# A nanobody against a G domain-containing protein

This site on a G domain-containing protein from Pseudomonadota posed a mixed chemical problem. Acidic and basic side chains lay among hydrophobic ones, many of them on loops, so a binder had to cover greasy surface without burying charges unpaired.

Target sequence: MRKVFLLTGFNNWGKTTLIYDLFGKRRFLKHIPHVYSGKNFCVIPQSNDDLGEPGYIDAYKDRVNKALSNWGTPGYIFSAFCPTKEPTNDSSRIISSIYSGDNVYIIPIVYKWCGHAKLILPKIEDYYKMHKNVQVHPLSSKMTGTPKLKELQKVIAPLL

Starting nanobody: EVQLVESGGGLVQPGGSLRLSCAASGFIFQDSVDHWVRQAPGKGLEWIGRIGNDGNTLYAPSLKSLVTISRDNSKNTLYLQMNSLRAEDTATYYCVRNEDIFSIREWAHWGQGTTVTVSS

Co-folded model of the target and the binder:
């Protein structure tokens, strides 16, 4: 069963920087796998907040199709994600339409990198609980930089 | 109490330009995300675009070259500039502000709308 890691937060919460640091690169070519911990990932570096819901779904389809054409069926997806419930951008609807057959790991960045804003985790958990294939695994620390990367690595290691 | 009031609608000729305004009250601007949406007569809602808390914008692909969203935080006012207007742009235009929540982002506050009619 495919494993989908959704690094979840709002703009300026550090999603993009963490993805870059995790894979050690800032450019995610569509025709090659991106390796982390010996696993071949398809990486979607822009969230549904960056692209909108249709744009995010199109980006997913494009990257999976490029993977199938060039290196194989992705067993692992790592993506930036935004917890939206908007008529034109519904993150729960995204999960249902493209990730319903997967193990989905939502990884909320609980503290904005400045330390002054905090996600209300029970509301995140409650919103996604309708999806039996979703687990929530938060990054709960206020740390930034390399310590935050190490926290992310520790959270995803047992899930790989 | 949050209130949003759109203004600037009216009759305009094809090819014309118009700037709509949305004045907000009862809400101190901080980390908000604001949207413009429209509804043509007999049609569903169409999302036009948004402006994020960082000032970055995103537009519907079909409207990207025709519209500009901006915000003046000192006046707590959102703007929609529309250019090269066409008959299909005839609609009621609404501003929408997300609830300032730190969990799930959703549309919470709507204005009553301002009507734009594009007619030759």
């Amino acid at each position: 069963m495919r494993k989908v890691f959704l690094l979840t937060g709002f703009n300026n919460w550090g999603k993009t920087t963490l993805i870059y640091d995790l894979f050690g690169k800032r450019r995610f070519l569509k025709h090659i796998p991106h390796v982390y911990s010996g696993k071949n990932f398809c990486v979607i570096p822009q969230s549904n907040d960056d692209l909108g819901e249709p744009g995010y779904i199109d980006a997913y389809k494009d990257r999976v199709n490029k993977a199938l054409s060039n290196w194989g069926t992705p067993g692992y997806i790592f993506s930036a994600f935004c917890p939206t419930k908007e008529p034109t951008n519904d993150s729960s609807r995204i999960i249902s339409s493209i990730y319903s057959g997967d193990n989905v790991y939502i990884i909320p960045i609980v503290y904005k990198w400045c330390g002054h804003a905090k996600l209300i985790l029970p509301k995140i958990e409650d919103y996604y609980k309708m999806h039996k294939n979703v687990q929530v695994h938060p990054l709960s620390s206020k740390m930034t930089g390399t310590p935050k990367l190490k926290e992310l690595q520790k959270v995803i290691a047992p899930l790989l | 109490e949050v209130q949003l009031v759109e203004s600037g609608g009216g009759l305009v000729q094809p090819g014309g330009s118009l700037r709509l305004s949305c004045a907000a009250s009862g809400f101190i601007f901080q980390d908000s995300v604001d949207h413009w949406v429209r509804q043509a007569p007999g049609k569903g809602l169409e999302w036009i675009g948004r402006i994020g808390n960082d000032g970055n914008t995103l537009y519907a692909p079909s409207l990207k070259s025709l519209v500009t969203i901006s915000r003046d935080n000192s006046k707590n006012t959102l703007y929609l500039q529309m250019n090269s207007l066409r008959a299909e742009d005839t609609a009621t235009y609404y501003c929408v502000r997300n609830e300032d929540i730190f969990s799930i982002r959703e549309w919470a506050h709507w204005g009553q709308g301002t009507t734009v009619t594009v007619s030759s």

Every structure and every effect on binding came from a computational model of the interface, not from measurement. Residues are numbered sequentially along each chain, without an antibody scheme. Each candidate was compared with the parent sequence, the best design up to that point.

## The middle of CDR3

The first candidate combined S103Y and R105N. Binder S103 had rested against target I120 and K123. Binder R105 had touched target F10, T84 and E86, formed a salt bridge with D49, and made backbone-to-backbone hydrogen bonds with P83 and K85. Carrying both mutations, the binder was predicted to attach less firmly. It could not be placed reliably, and neither mutation could be singled out.

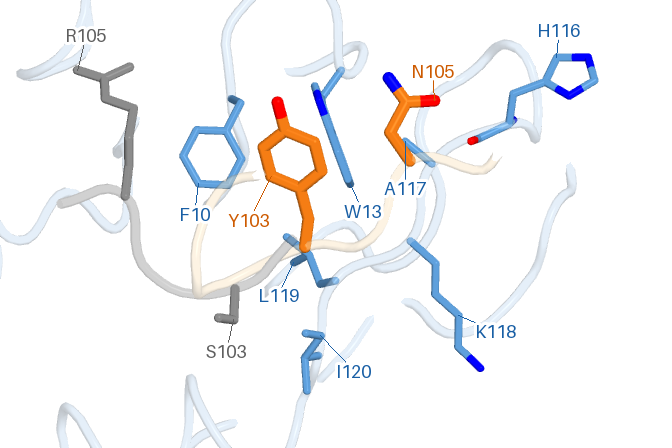
S103Y and R105N, with old side chains in gray, new ones in orange, and target residues including F10, W13 and I120 in blue. Only one of the repeated predictions is pictured each time, with dashes for its possible hydrogen bonds; some don't hold up in repeat predictions, and the text doesn't count them.

Next, R105W alone replaced the arginine that paired with target D49. Its computed effect was unfavorable for binding. No dependable pose emerged, but a bulky, neutral indole presumably could not stand in for a positive charge beside an acid.

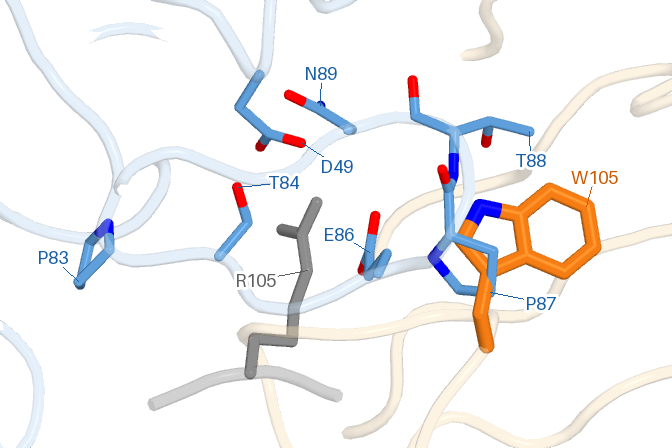
R105W laid onto the earlier design's pose, with target D49, P83, T84 and E86.

D100V and I104V came together. Binder D100 had lacked a steady partner, while I104 had leaned on target K85, I124 and Y127. After these mutations, the predicted affinity was higher, and both entered the parent sequence. V104 kept those neighbors and added target T84, binder L58 reached target L51, and V100 made no lasting contact. Either a better fit of the smaller side chain or removal of a negative charge may have helped.

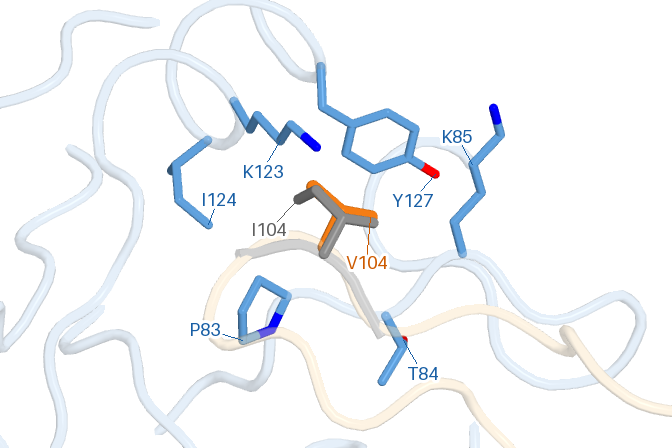
I104V with target T84, K85, I124 and Y127.

## The base of CDR3

N98S shortened a binder side chain that had hydrogen-bonded to target E86. With it, the binder was expected to attach far more firmly, and the mutation was carried forward. Serine kept the bond. Elsewhere, binder Q30 gained a hydrogen bond to target K112 and binder D31 met target F10, while R105 lost touch with target T84. The shorter donor perhaps let the nanobody settle more comfortably.

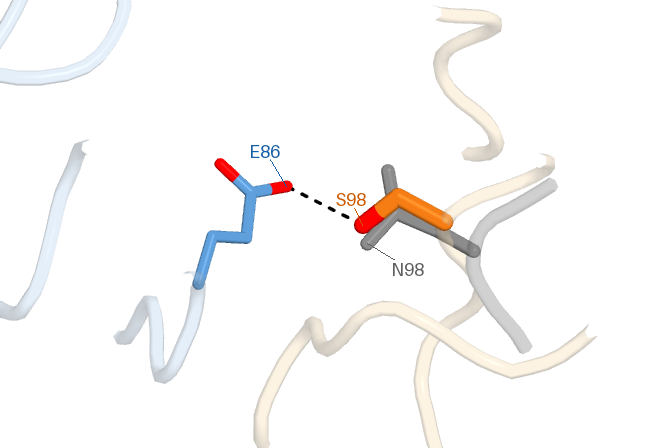
N98S with target E86.

S98R then put arginine in place of the serine bonded to target E86. The modelled effect was strongly unfavorable for binding, and the pose was uncertain. Although the charges were complementary, the ranking of serine, asparagine and arginine suggested that space here was limited.

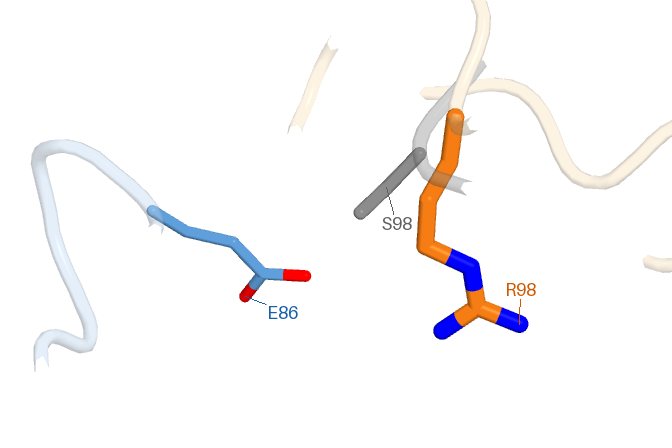
S98R with target E86.

## CDR3 and its neighboring loops

S103W replaced a serine that by now lay against target L119 and I124 and hydrogen-bonded to the backbone of I120. Afterward, the predicted affinity was much lower. Tryptophan spread across target T8, P83, P108, L119, K123 and I124, but the hydrogen bond vanished, as did the contact between binder L58 and target L51. The ring probably gained its neighbors at the cost of a polar anchor and the wider fit.

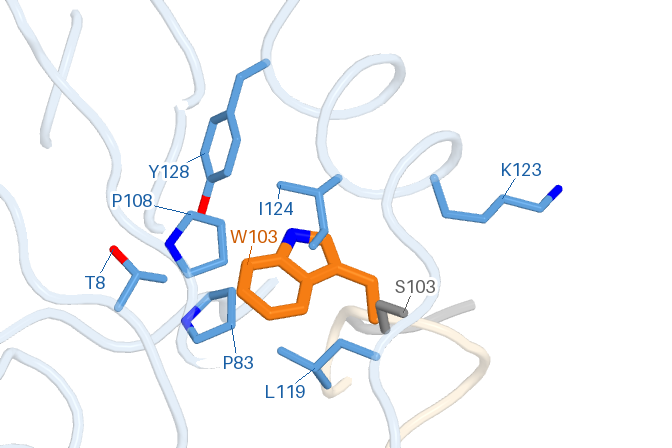
S103W with target T8, P83, P108, L119, K123 and I124.

S98L and R105G removed the hydroxyl bonded to target E86 and the arginine that now formed salt bridges with both target D49 and E86. This binder was predicted to hold far less firmly, and had no trustworthy pose. Neither replacement offered the acids a polar side chain, a plausible cost at either position.

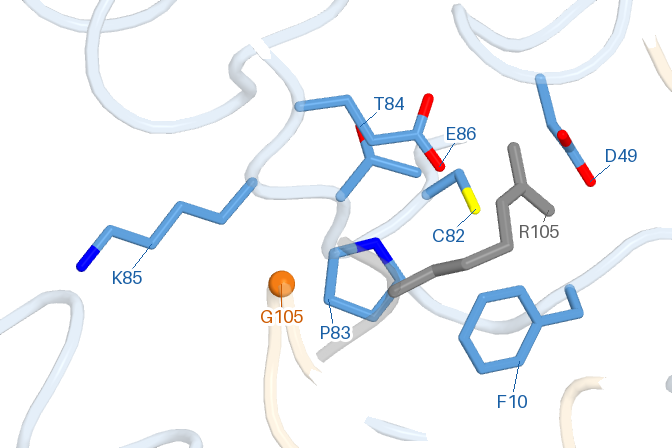
R105G with target F10, D49, P83, K85 and E86.

Another candidate paired D54L in CDR2 with W107Q in CDR3. Binder D54 had only grazed target N11 and N12, whereas W107 had covered target E86 and P87. The computed effect was highly unfavorable, with no reliable placement. Aromatic rings stack well on proline, so losing tryptophan was a likely cause, though it was never tested alone.

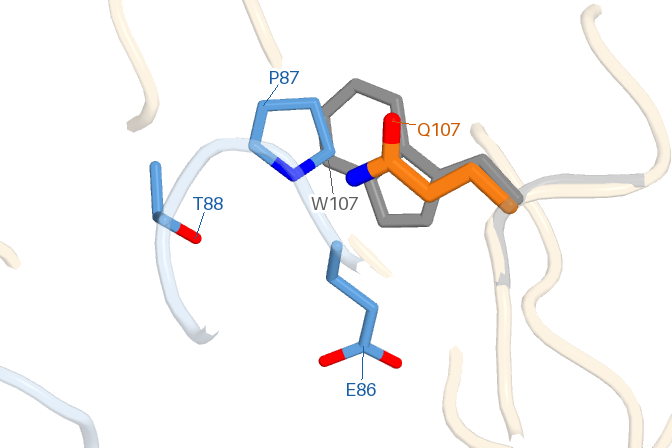
W107Q with target E86, P87 and T88.

D31F and V104Y introduced aromatic rings. Binder D31, in CDR1, had touched target F10 and hydrogen-bonded to W13, while binder V104 had nestled against target T84, K85 and Y127. After the pair, the expected affinity fell steeply. The new contacts could not be established, but a lost hydrogen bond, crowding at position 104, or both could have been responsible.

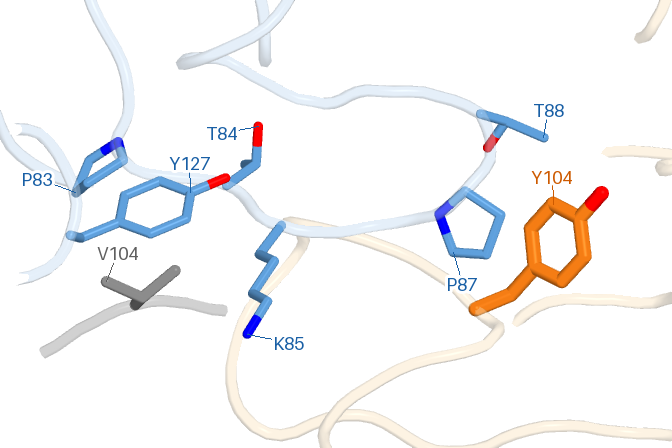
V104Y laid onto the earlier design's pose, with target T84, K85 and Y127.

R105L alone exchanged the arginine that touched target F10 and bridged D49 and E86 for a hydrophobic residue. Carrying it, the binder was predicted to attach much less firmly. Leucine preserved the backbone hydrogen bonds to target P83 and K85 and contacted T84 and E86. However, the salt bridges were gone, and binder D31 lost its bond to target W13. Because the backbone pairing survived, the result pointed to the arginine side chain, most likely its charge and reach.

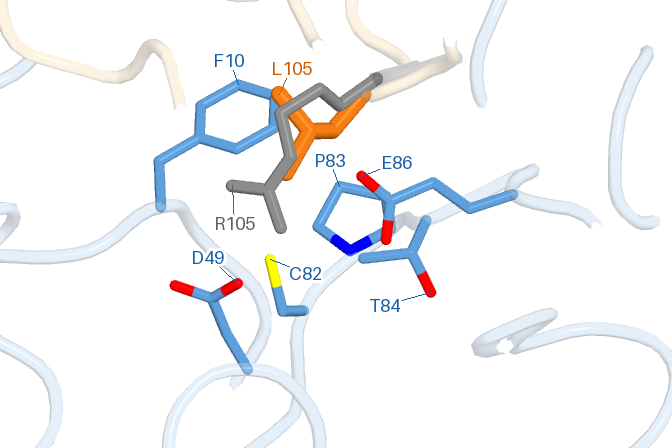
R105L with target F10, D49, P83, T84 and E86.

R50Y and R105M replaced both binder arginines that paired with target D49; R50, in CDR2, had also hydrogen-bonded to that residue's backbone. The modelled effect was very unfavorable, and the binder's position was unresolved. Methionine is long and flexible like arginine, but two neutral replacements probably left the acid uncompensated.

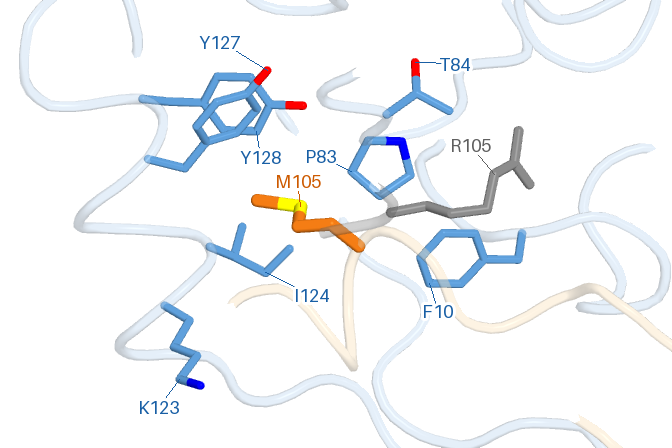
R105M with target F10, P83, T84, I124 and Y127.

S103G stripped away the side chain bonded to the backbone of target I120. The computed affinity was then far lower. Glycine merely brushed target F10, P83, L119, I120 and I124, although binder F102 gained contact with I120. Since both glycine and tryptophan lost the hydrogen bond, this position seemed to suit a small polar side chain.

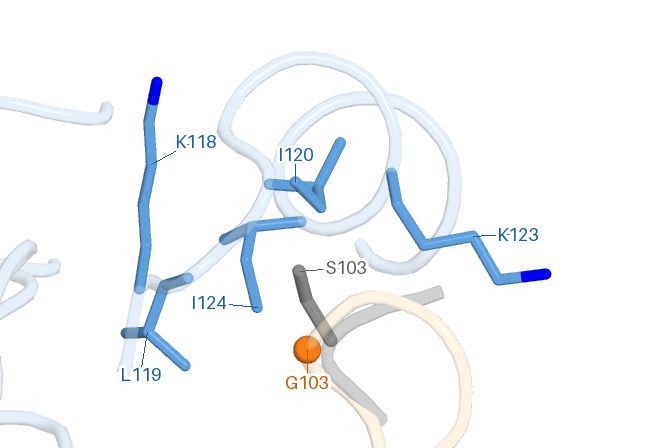
S103G with target L119, I120, K123 and I124.

## CDR2 alongside CDR3

G52F was combined with E106Q. Binder G52 had made no consistent contact, and E106 had lain against target K85. With these mutations, the binder was predicted to attach more firmly, and both joined the parent sequence. F52 settled against target N11 and D49, while Q106 stayed on K85. Binder R50 lost its salt bridge to target D49, and binder L58 left target L51. The ring may have filled unused space, but its contribution could not be separated from that of neutralizing E106.

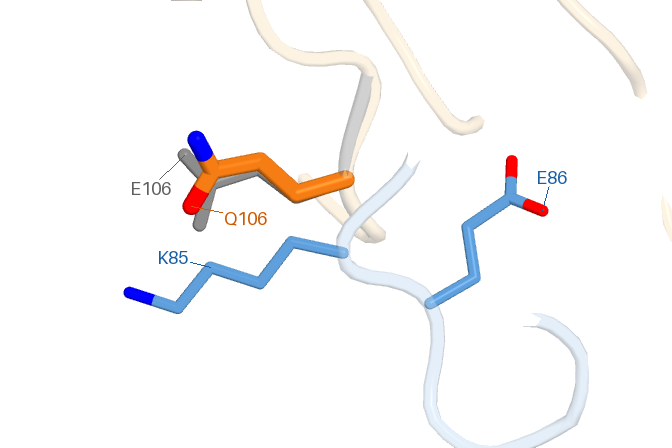
E106Q with target K85 and E86.

R50L and R105D followed. Binder R50 had still bonded to the backbone of target D49, and R105 had still bridged target D49 and E86. The predicted effect was severely unfavorable for binding. No credible pose was found, though an aspartate facing those acids would be expected to repel them.

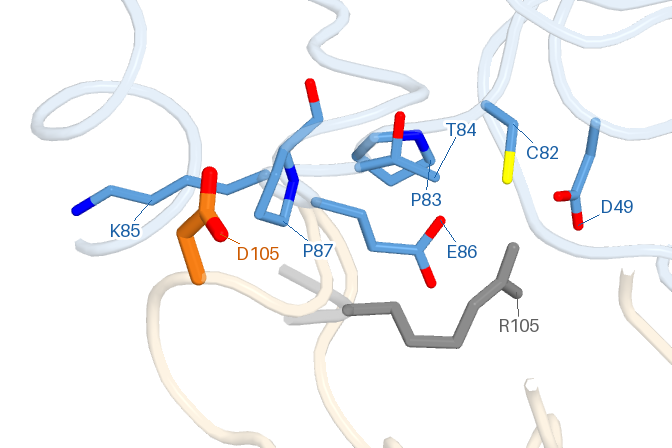
R105D laid onto the earlier design's pose, with target D49, P83, K85 and E86.

F52N and S103G replaced the ring lying on target N11 and D49 and the serine bonded to target I120. After both, the modelled affinity was much lower. N52 scarcely reached target N11, and G103 only skimmed its surroundings. S103G had been costly on its own and could account for the decline, leaving the share of F52N unknown.

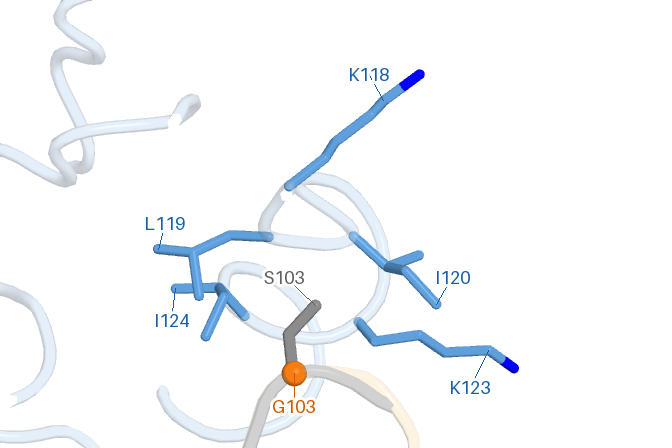
S103G with target K118, L119, I120, K123 and I124.

## The whole interface

The best design carried G52F, N98S, D100V, I104V and E106Q. It was predicted to bind far better than the start, through a confidently modelled interface.

Final sequence: EVQLVESGGGLVQPGGSLRLSCAASGFIFQDSVDHWVRQAPGKGLEWIGRIFNDGNTLYAPSLKSLVTISRDNSKNTLYLQMNSLRAEDTATYYCVRSEVIFSVRQWAHWGQGTTVTVSS

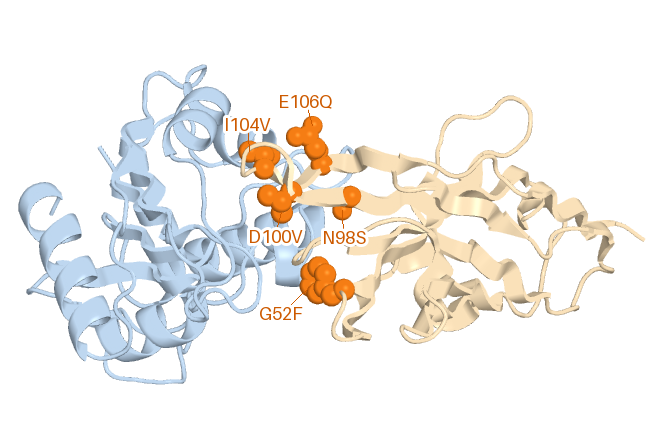
The final complex, with the target in pale blue, the binder in pale orange, and side chains that differ from the start as orange spheres.

The predictions favored a binder anchored by CDR3: arginine at 105 to pair with target D49 and E86, serine at 98 to bond with target E86, and serine at 103 to reach the backbone of target I120. With less certainty, because these positions changed only in pairs, they favored valine at 100 and 104, aromatic rings at 52 and 107, glutamine at 106, and the hydrogen-bonding side chains of binder D31 and R50. They argued against losing or reversing the charge at 105, placing long side chains at 98, and trading the hydroxyl at 103 for either a large ring or glycine.